# Editing a nanobody against Liberibacter FlaF

The target was FlaF, a flagellar biosynthesis regulatory protein from Liberibacter.

Target sequence: MRQYYHETIQESSIECRKREHWILDRSISLLSIAHKSLPNSKQAVEALFYTSRVWVVFIQDLVSEDNHLPQEVKLNLISIGLWVLKECERIRRNKSNSYQDIIDVISIVRDGLK

Starting nanobody, numbered sequentially rather than by an antibody scheme: QWQLVESGGGLVQAGGSLRLSCTASGFSIIDNTVGWYRQTAGNEREWVAFISSSGSTVYADSVKGRFTISRDNAKNTVYLQMNSLKPEDTAVYYCAARLSRDPDGTQYWGQGTPVTVSS

Here is the predicted structure of the unmutated complex.
Amino acid sequence: MRQYYHETIQESSIECRKREHWILDRSISLLSIAHKSLPNSKQAVEALFYTSRVWVVFIQDLVSEDNHLPQEVKLNLISIGLWVLKECERIRRNKSNSYQDIIDVISIVRDGLK
Amino acid sequence: QWQLVESGGGLVQAGGSLRLSCTASGFSIIDNTVGWYRQTAGNEREWVAFISSSGSTVYADSVKGRFTISRDNAKNTVYLQMNSLKPEDTAVYYCAARLSRDPDGTQYWGQGTPVTVSS
């Protein structure tokens, strides 16, 4: 996955991968703070909103006709993203508090962009 | 101190089944997201499936409907049940976990267990 992803992205996309890495780093940082905060806190609301917004945008890009990533990679990332969105919604509705699960999964995706 | 050990690999005919095991020592499986990965010669490791601490599962598209990830908390073990195996599933299979208590967030890997699917 990592080697194939890297080889199929044009050299001009190196800055794009760095930006995506930074965006996911920020999501992880916000979720880590939320994990230590009370339910429905300012920190929890911010972390869940930011993370959800990021993954909505990523999924929209992944389904775009202009996205040239290999189809298998796109499908895997969409599957992960839909899970992240579902888990964020479950926490938002107080049906889960599994911030660490989301952090773990986002970290795996982020490490694949290096 | 922290270890993951894979087992259950071997030689199997296409259409057959194998169950891989990943046993943790030094930490509790239930507290961590655990994933299965596979690697063929000359390629990078490919994600296969994960199971979250809450029991939620996600699968790579190529294995959906054929593989099932599960865990046994009493045995501190995560399983990958692989059914309807194809020659394309031939690889060394690894489990990995990102430990929440590790501030560096390093993903820890097992040694791998080889799976060969003959046609």

Every structure and every change in binding described here came from computation, not from measurement.

## 1. S100Y

With S100Y in CDR3, the first variant scored far below the starting design. The original serine lay against the target's Q100, but with tyrosine there, the model could not place the nanobody reliably. The aromatic ring may have needed more room than this spot offered.

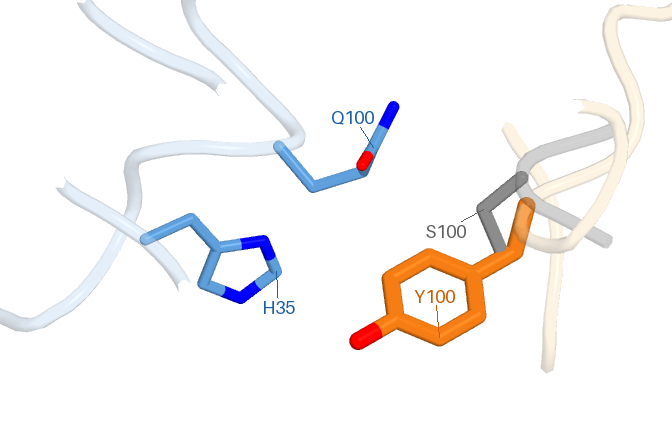
S100Y with target residues H35 and Q100, showing the old side chain in gray, the new one in orange and the target's residues in blue. Throughout, dashed lines are the polar contacts of just the one model drawn; a bond that most other predictions lack is treated as absent in the text.

## 2. S52R and Q107I

Pairing S52R in CDR2 with Q107I in CDR3 was predicted to diminish binding sharply. The binder's S52 had hydrogen-bonded to the target's D101, while its Q107 only grazed the target's I108. No dependable complex emerged for the variant. Arginine might seem a natural partner for aspartate, but it may be too long for a place where serine already reaches. The isoleucine could also have contributed.

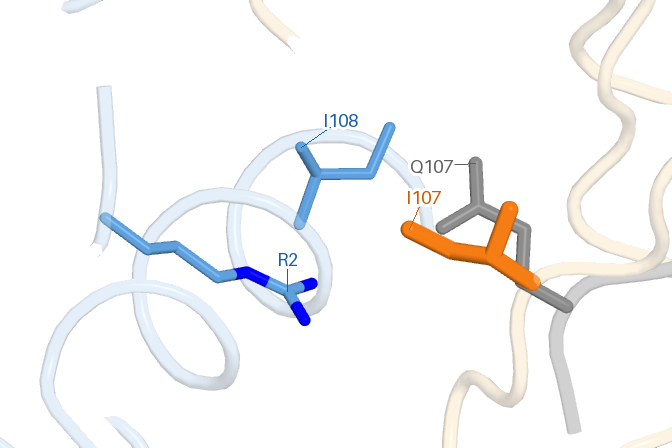
Q107I overlaid on the earlier pose, with target residues R2 and I108.

## 3. S54Q and V58Y

A variant carrying S54Q and V58Y, both in CDR2, was expected to be a much weaker binder than the start. S54 had made another hydrogen bond to the target's D101, and V58 had rested against the target's S79 and W83. Both replacements were larger, so crowding is plausible, but the new pose was too uncertain to show where.

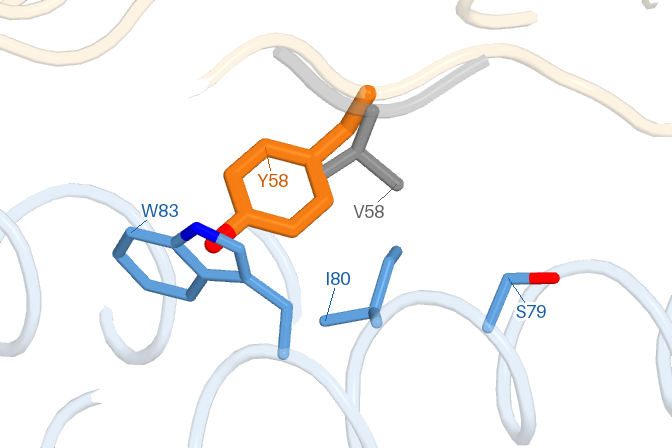
V58Y overlaid on the earlier pose, with target residues S79, I80 and W83.

## 4. S52Y

On its own, S52Y made the nanobody far less likely to bind, by the model, and the start remained the running best. Tyrosine has a hydroxyl, like the serine that bonded to the target's D101, but holds it at the far end of a rigid ring. The variant had no convincing placement on FlaF. Together with the S52R variant, this suggested that position 52 needed a small side chain.

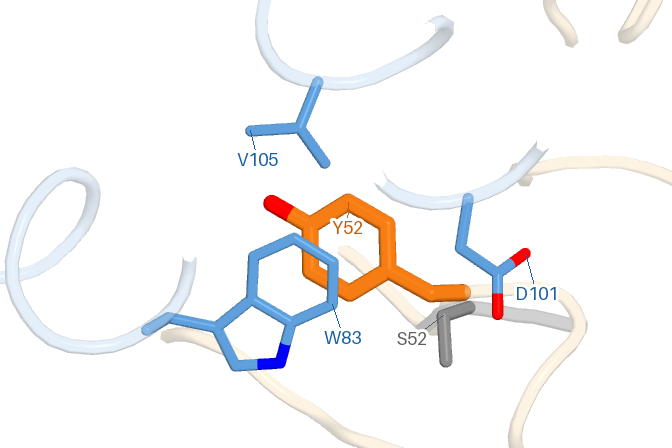
S52Y overlaid on the earlier pose, with target residues W83, D101 and V105.

## 5. S53T and V58I

The CDR2 edits S53T and V58I were predicted to boost binding greatly, and both were carried forward in the new running best. T53 kept a side-chain hydrogen bond to the target's D101, although the backbone bond made by S53 was no longer seen. Where V58 had touched the target's S79 and W83, I58 met a more hydrophobic set: I80, W83 and V105. The binder's P103 also gained a backbone hydrogen bond to the target's R110.

Each edit added just one carbon and preserved the side chain's character, which may have tightened the fit without crowding it. Their separate shares in this gain were unknown.

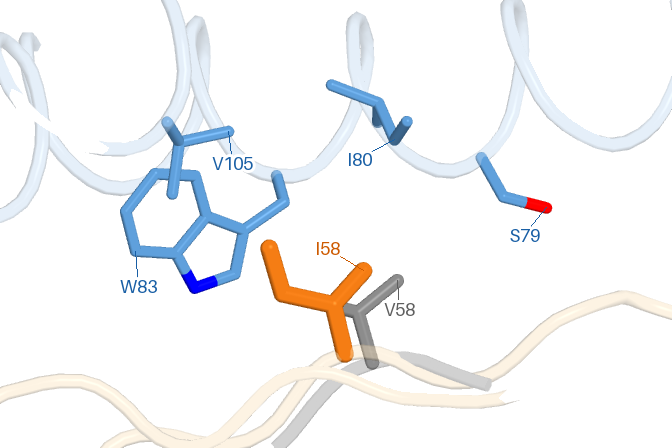
V58I with target residues S79, I80, W83 and V105.

## 6. S54D

Introducing S54D in CDR2 gave a variant that scored far below the new running best. S54 had hydrogen-bonded to the target's D101 through both backbone and side chain, and with aspartate the model settled on no clear arrangement. The edit replaced a hydrogen-bond donor with a negative charge beside another negative charge, so repulsion was one possible cause.

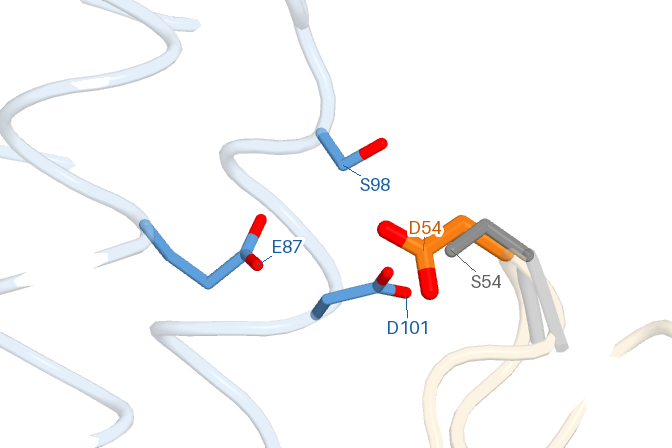
S54D overlaid on the earlier pose, with target residues E87, S98 and D101.

## 7. T33L

The variant with T33L in CDR1 was expected to be a stronger binder, and it became the running best. Threonine had touched the target's D104 and hydrogen-bonded to it. Leucine gave up the bond but kept the contact, and it also reached the target's V105 and I108, while the binder's F50 lost its contact with V105. Covering more nonpolar surface on this helix apparently outweighed the lost bond, perhaps because water can readily satisfy an exposed aspartate.

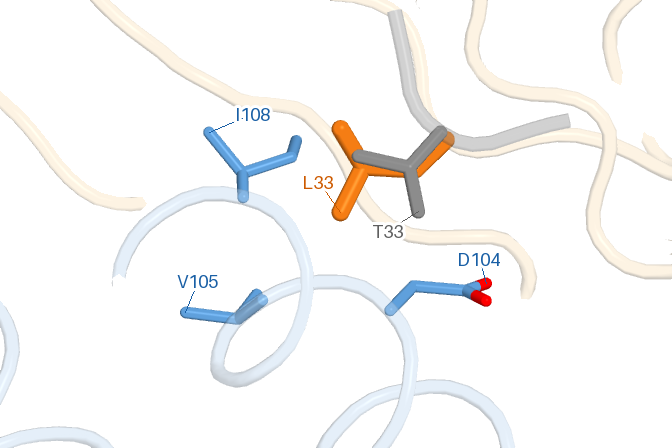
T33L with target residues D104, V105 and I108.

## 8. S54K

By the model, S54K left the nanobody much less likely to bind. In principle, lysine could have replaced serine's hydrogen bonding to the target's D101 with a salt bridge, yet no trustworthy complex was found. Since both charges fared badly here, repulsion could not be the whole explanation. Serine's small size and short reach were more likely what mattered.

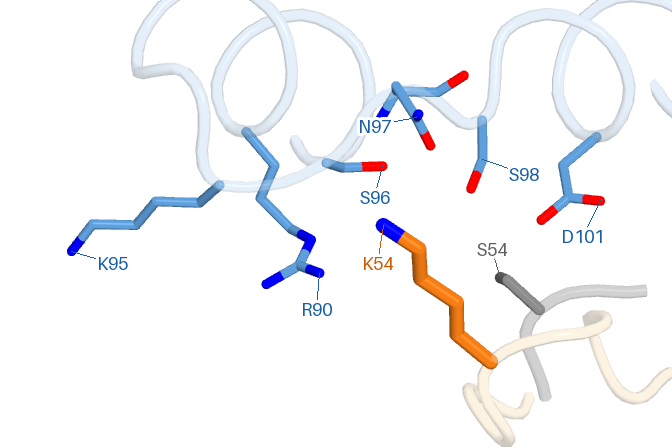
S54K overlaid on the earlier pose, with target residues including R90, S98 and D101.

## 9. S54E and P103E

Together, S54E in CDR2 and P103E in CDR3 scored far below the running best. S54 had bonded to the target's D101, and the backbone of P103 to the target's R110, but the variant's pose was too doubtful to trace either contact. Glutamate brought both length and negative charge to position 54, and removing proline may have loosened CDR3. This variant could not separate those effects.

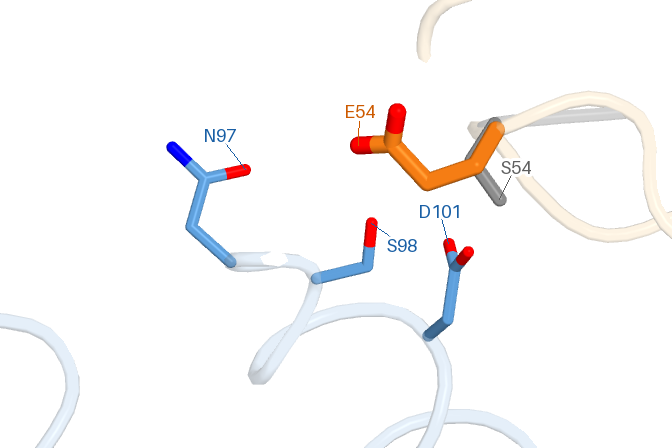
S54E overlaid on the earlier pose, with target residues N97, S98 and D101.

## 10. D104S

The edit D104S, in the binder's CDR3, left predicted binding about the same and was not kept. The aspartate had only brushed the target's R110, and serine made no consistent contact with FlaF. Opposite charges near each other can look important, but this glancing pair seemed to contribute little.

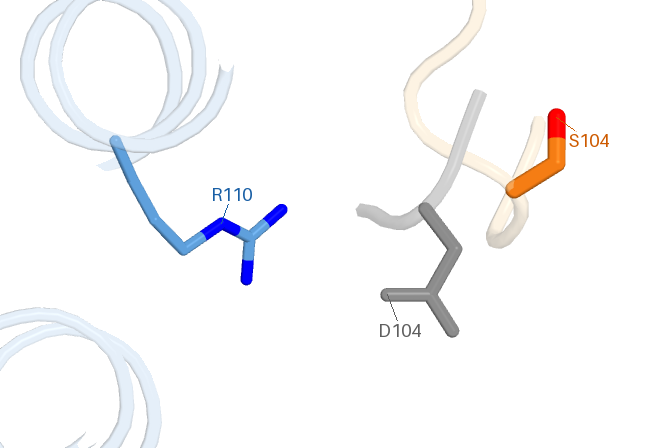
The binder's D104S with target residue R110.

## 11. S54E

Tested alone, S54E was predicted to diminish binding severely. Replacing the serine that bonded to the target's D101 again left the nanobody without a well-defined position, so P103E was not needed to explain the drop in variant 9. Every replacement tried at position 54 was bigger than serine and lacked its hydroxyl, which pointed to a need for a compact hydrogen-bond donor.

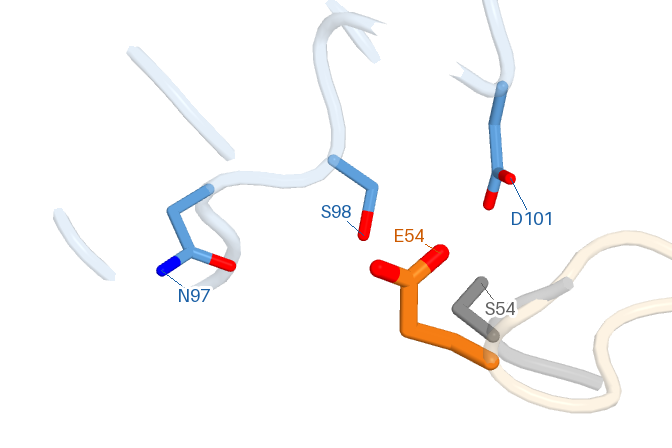
S54E as a single edit, overlaid on the earlier pose with target residues N97, S98 and D101.

## 12. I58L and R98E

Combining I58L in CDR2 with R98E in CDR3 produced what was expected to be a far weaker binder. In the running best, I58 sat against the target's I80, W83 and V105. R98 lay along the target's S107 and I108 and formed a salt bridge with its D111, despite the nearby positive charge of its R110.

The variant was modelled in a different pose, with L58 against the target's V63 and K74, and E98 against its L82. Turning an attraction to D111 into a repulsion could have disfavored the original site, though leucine's different branching may also have mattered.

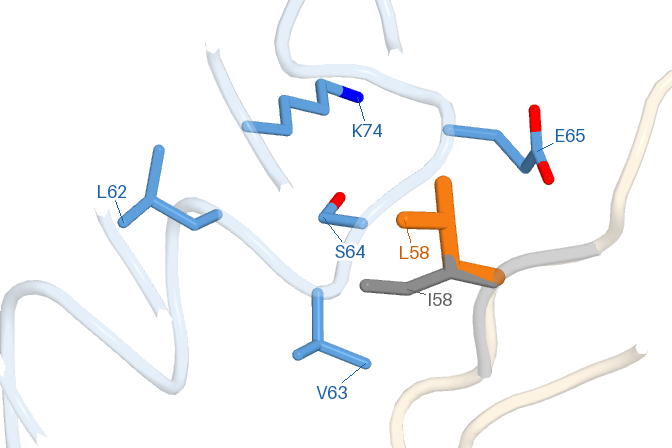
I58L with the old binder overlaid on the new pose, among target residues including V63 and K74.

## 13. S56I and R98Q

With S56I in CDR2 and R98Q in CDR3, the nanobody scored far below the running best. S56 had touched the target's W83 and hydrogen-bonded to it, a bond that isoleucine's side chain cannot make. Glutamine kept position 98 polar but lacked the charge for a salt bridge with the target's D111. Either loss might explain why the model could not dock this variant with any certainty.

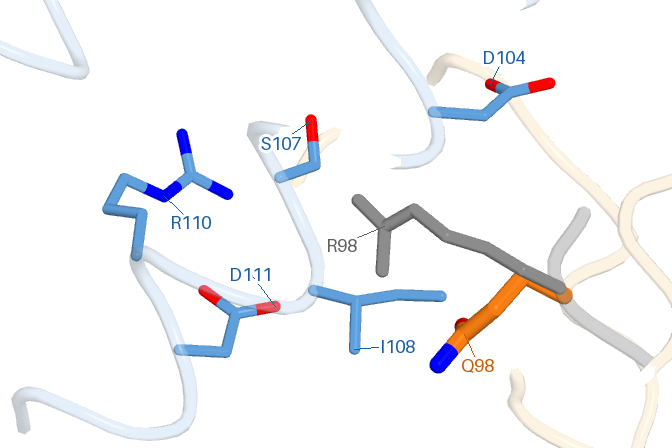
R98Q overlaid on the earlier pose, with target residues including S107, R110 and D111.

## 14. R98S and Q107M

The CDR3 pair R98S and Q107M made binding much less likely, according to the model. Both original residues had leaned on the target's I108, and no reliable contacts could be assigned to their replacements. Methionine is a reasonable neighbor for isoleucine, whereas serine has neither arginine's reach nor its charge for the target's D111. That made R98S the likelier cause, although it was not tested alone.

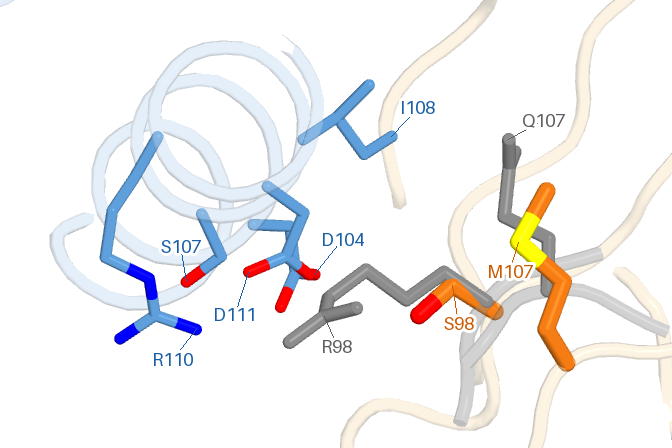
R98S and Q107M overlaid on the earlier pose, with target residues including S107, I108 and D111.

## 15. I58V and G105R

A variant that restored the starting valine with I58V and added G105R in CDR3 scored above the running best and took its place. V58 returned to the target's S79 and W83, giving up I80 and V105. The binder's G105 had only skimmed the target's D111, whereas its new R105 lay against the target's Q100.

Other contacts shifted too. The binder's F50 picked up the target's W83 and V105 and left I108, while L33 moved from the target's D104 and V105 to D101. Arginine's reach may have added useful contact while F50 made up for the smaller valine, but neither edit could be credited alone.

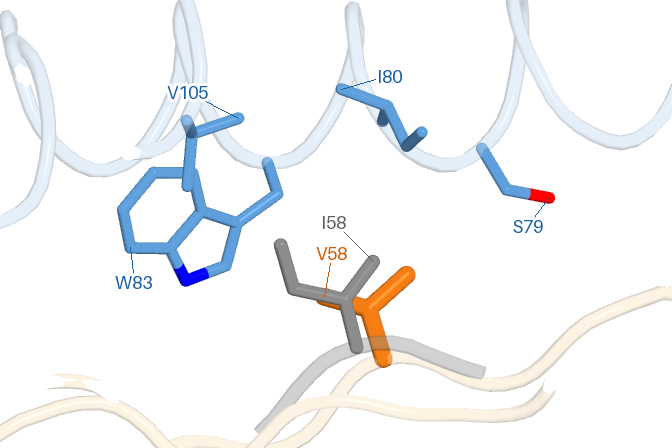
I58V with target residues S79, I80, W83 and V105.

## 16. R98M

The single CDR3 edit R98M was predicted to diminish binding drastically. R98 had contacted the target's D104 and S107 and kept its salt bridge to D111. The variant adopted another pose, in which M98 made only faint contact with the target's V56, L82 and L85. Methionine offers a long, flexible chain without a charge, so the result suggested that arginine's charged tip helped hold the nanobody at its site.

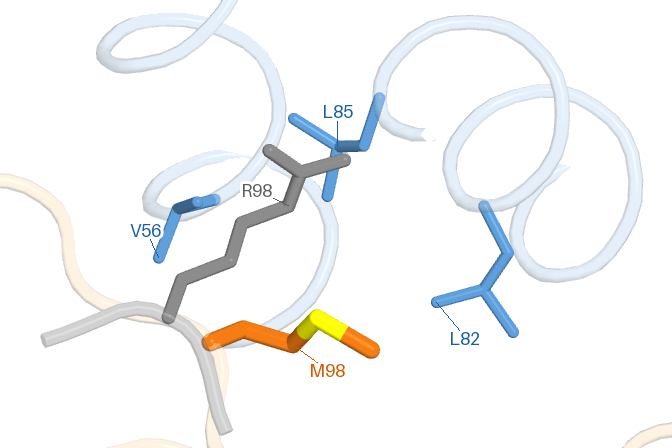
R98M with the old binder overlaid on the new pose, beside target residues V56, L82 and L85.

## 17. F50Y and R98S

A much weaker binder was expected from F50Y in CDR2 combined with R98S in CDR3. F50 had covered the target's W83 and V105, R98 had paired with its D111, and the variant yielded no credible pose. Tyrosine's hydroxyl may have been unwelcome on a nonpolar patch. However, every variant lacking R98 fared poorly, so this one said little about F50Y itself.

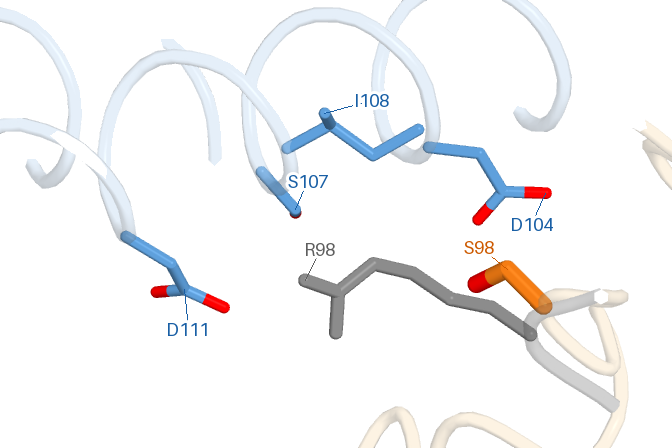
R98S overlaid on the earlier pose, with target residues D104, S107, I108 and D111.

## 18. F50L

The CDR2 edit F50L scored below the running best and was not kept. Phenylalanine had spanned the target's W83 and V105, whereas leucine retained only a light touch on V105. The binder's R98 also lost its contact with the target's S107. Being hydrophobic was apparently not enough here, and the broad aromatic ring probably filled the space beside the tryptophan better.

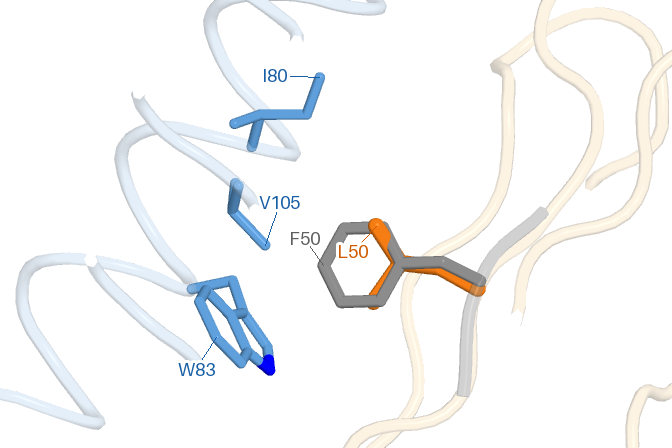
F50L with target residues I80, W83 and V105.

## The best design overall

Variant 15 finished as the best of the series. It differed from the start by T33L, S53T and G105R, had a confidently modelled interface, and was predicted to bind far more strongly.

Final sequence: QWQLVESGGGLVQAGGSLRLSCTASGFSIIDNLVGWYRQTAGNEREWVAFISTSGSTVYADSVKGRFTISRDNAKNTVYLQMNSLKPEDTAVYYCAARLSRDPDRTQYWGQGTPVTVSS

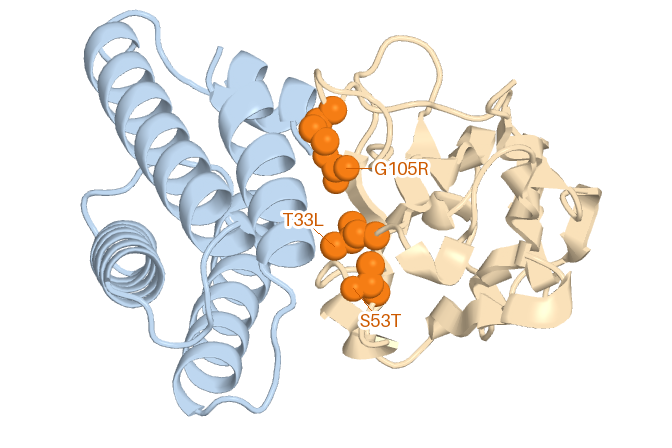
The whole final complex, with the target in pale blue, the binder in pale orange and the side chains that differ from the start as orange spheres.

## What FlaF wants from a binder

The predictions favored small hydroxyl-bearing side chains at binder positions 52 to 54, around the target's D101. In the final complex, S52 touched that aspartate and T53 hydrogen-bonded to it. S54 had bonded to it in earlier designs, and every variant that replaced S54 scored far lower.

On the target's hydrophobic patch around I80, W83 and V105, the favored designs had phenylalanine at binder position 50 and a compact, branched valine or isoleucine at 58, with S56 bonding to the tryptophan. Leucine was preferred to threonine at 33. In CDR3, the model strongly favored arginine at 98, opposite the target's D111, and the best design added another at 105, against the target's Q100. The framework residues W47, D61, S62 and K64 completed the interface along the target's helix from E72 to I80, though none was varied.

The predictions argued against bulk at binder positions 52 and 100, larger or charged side chains at 54, trading the ring at 50 for leucine and, repeatedly, giving up the arginine at 98.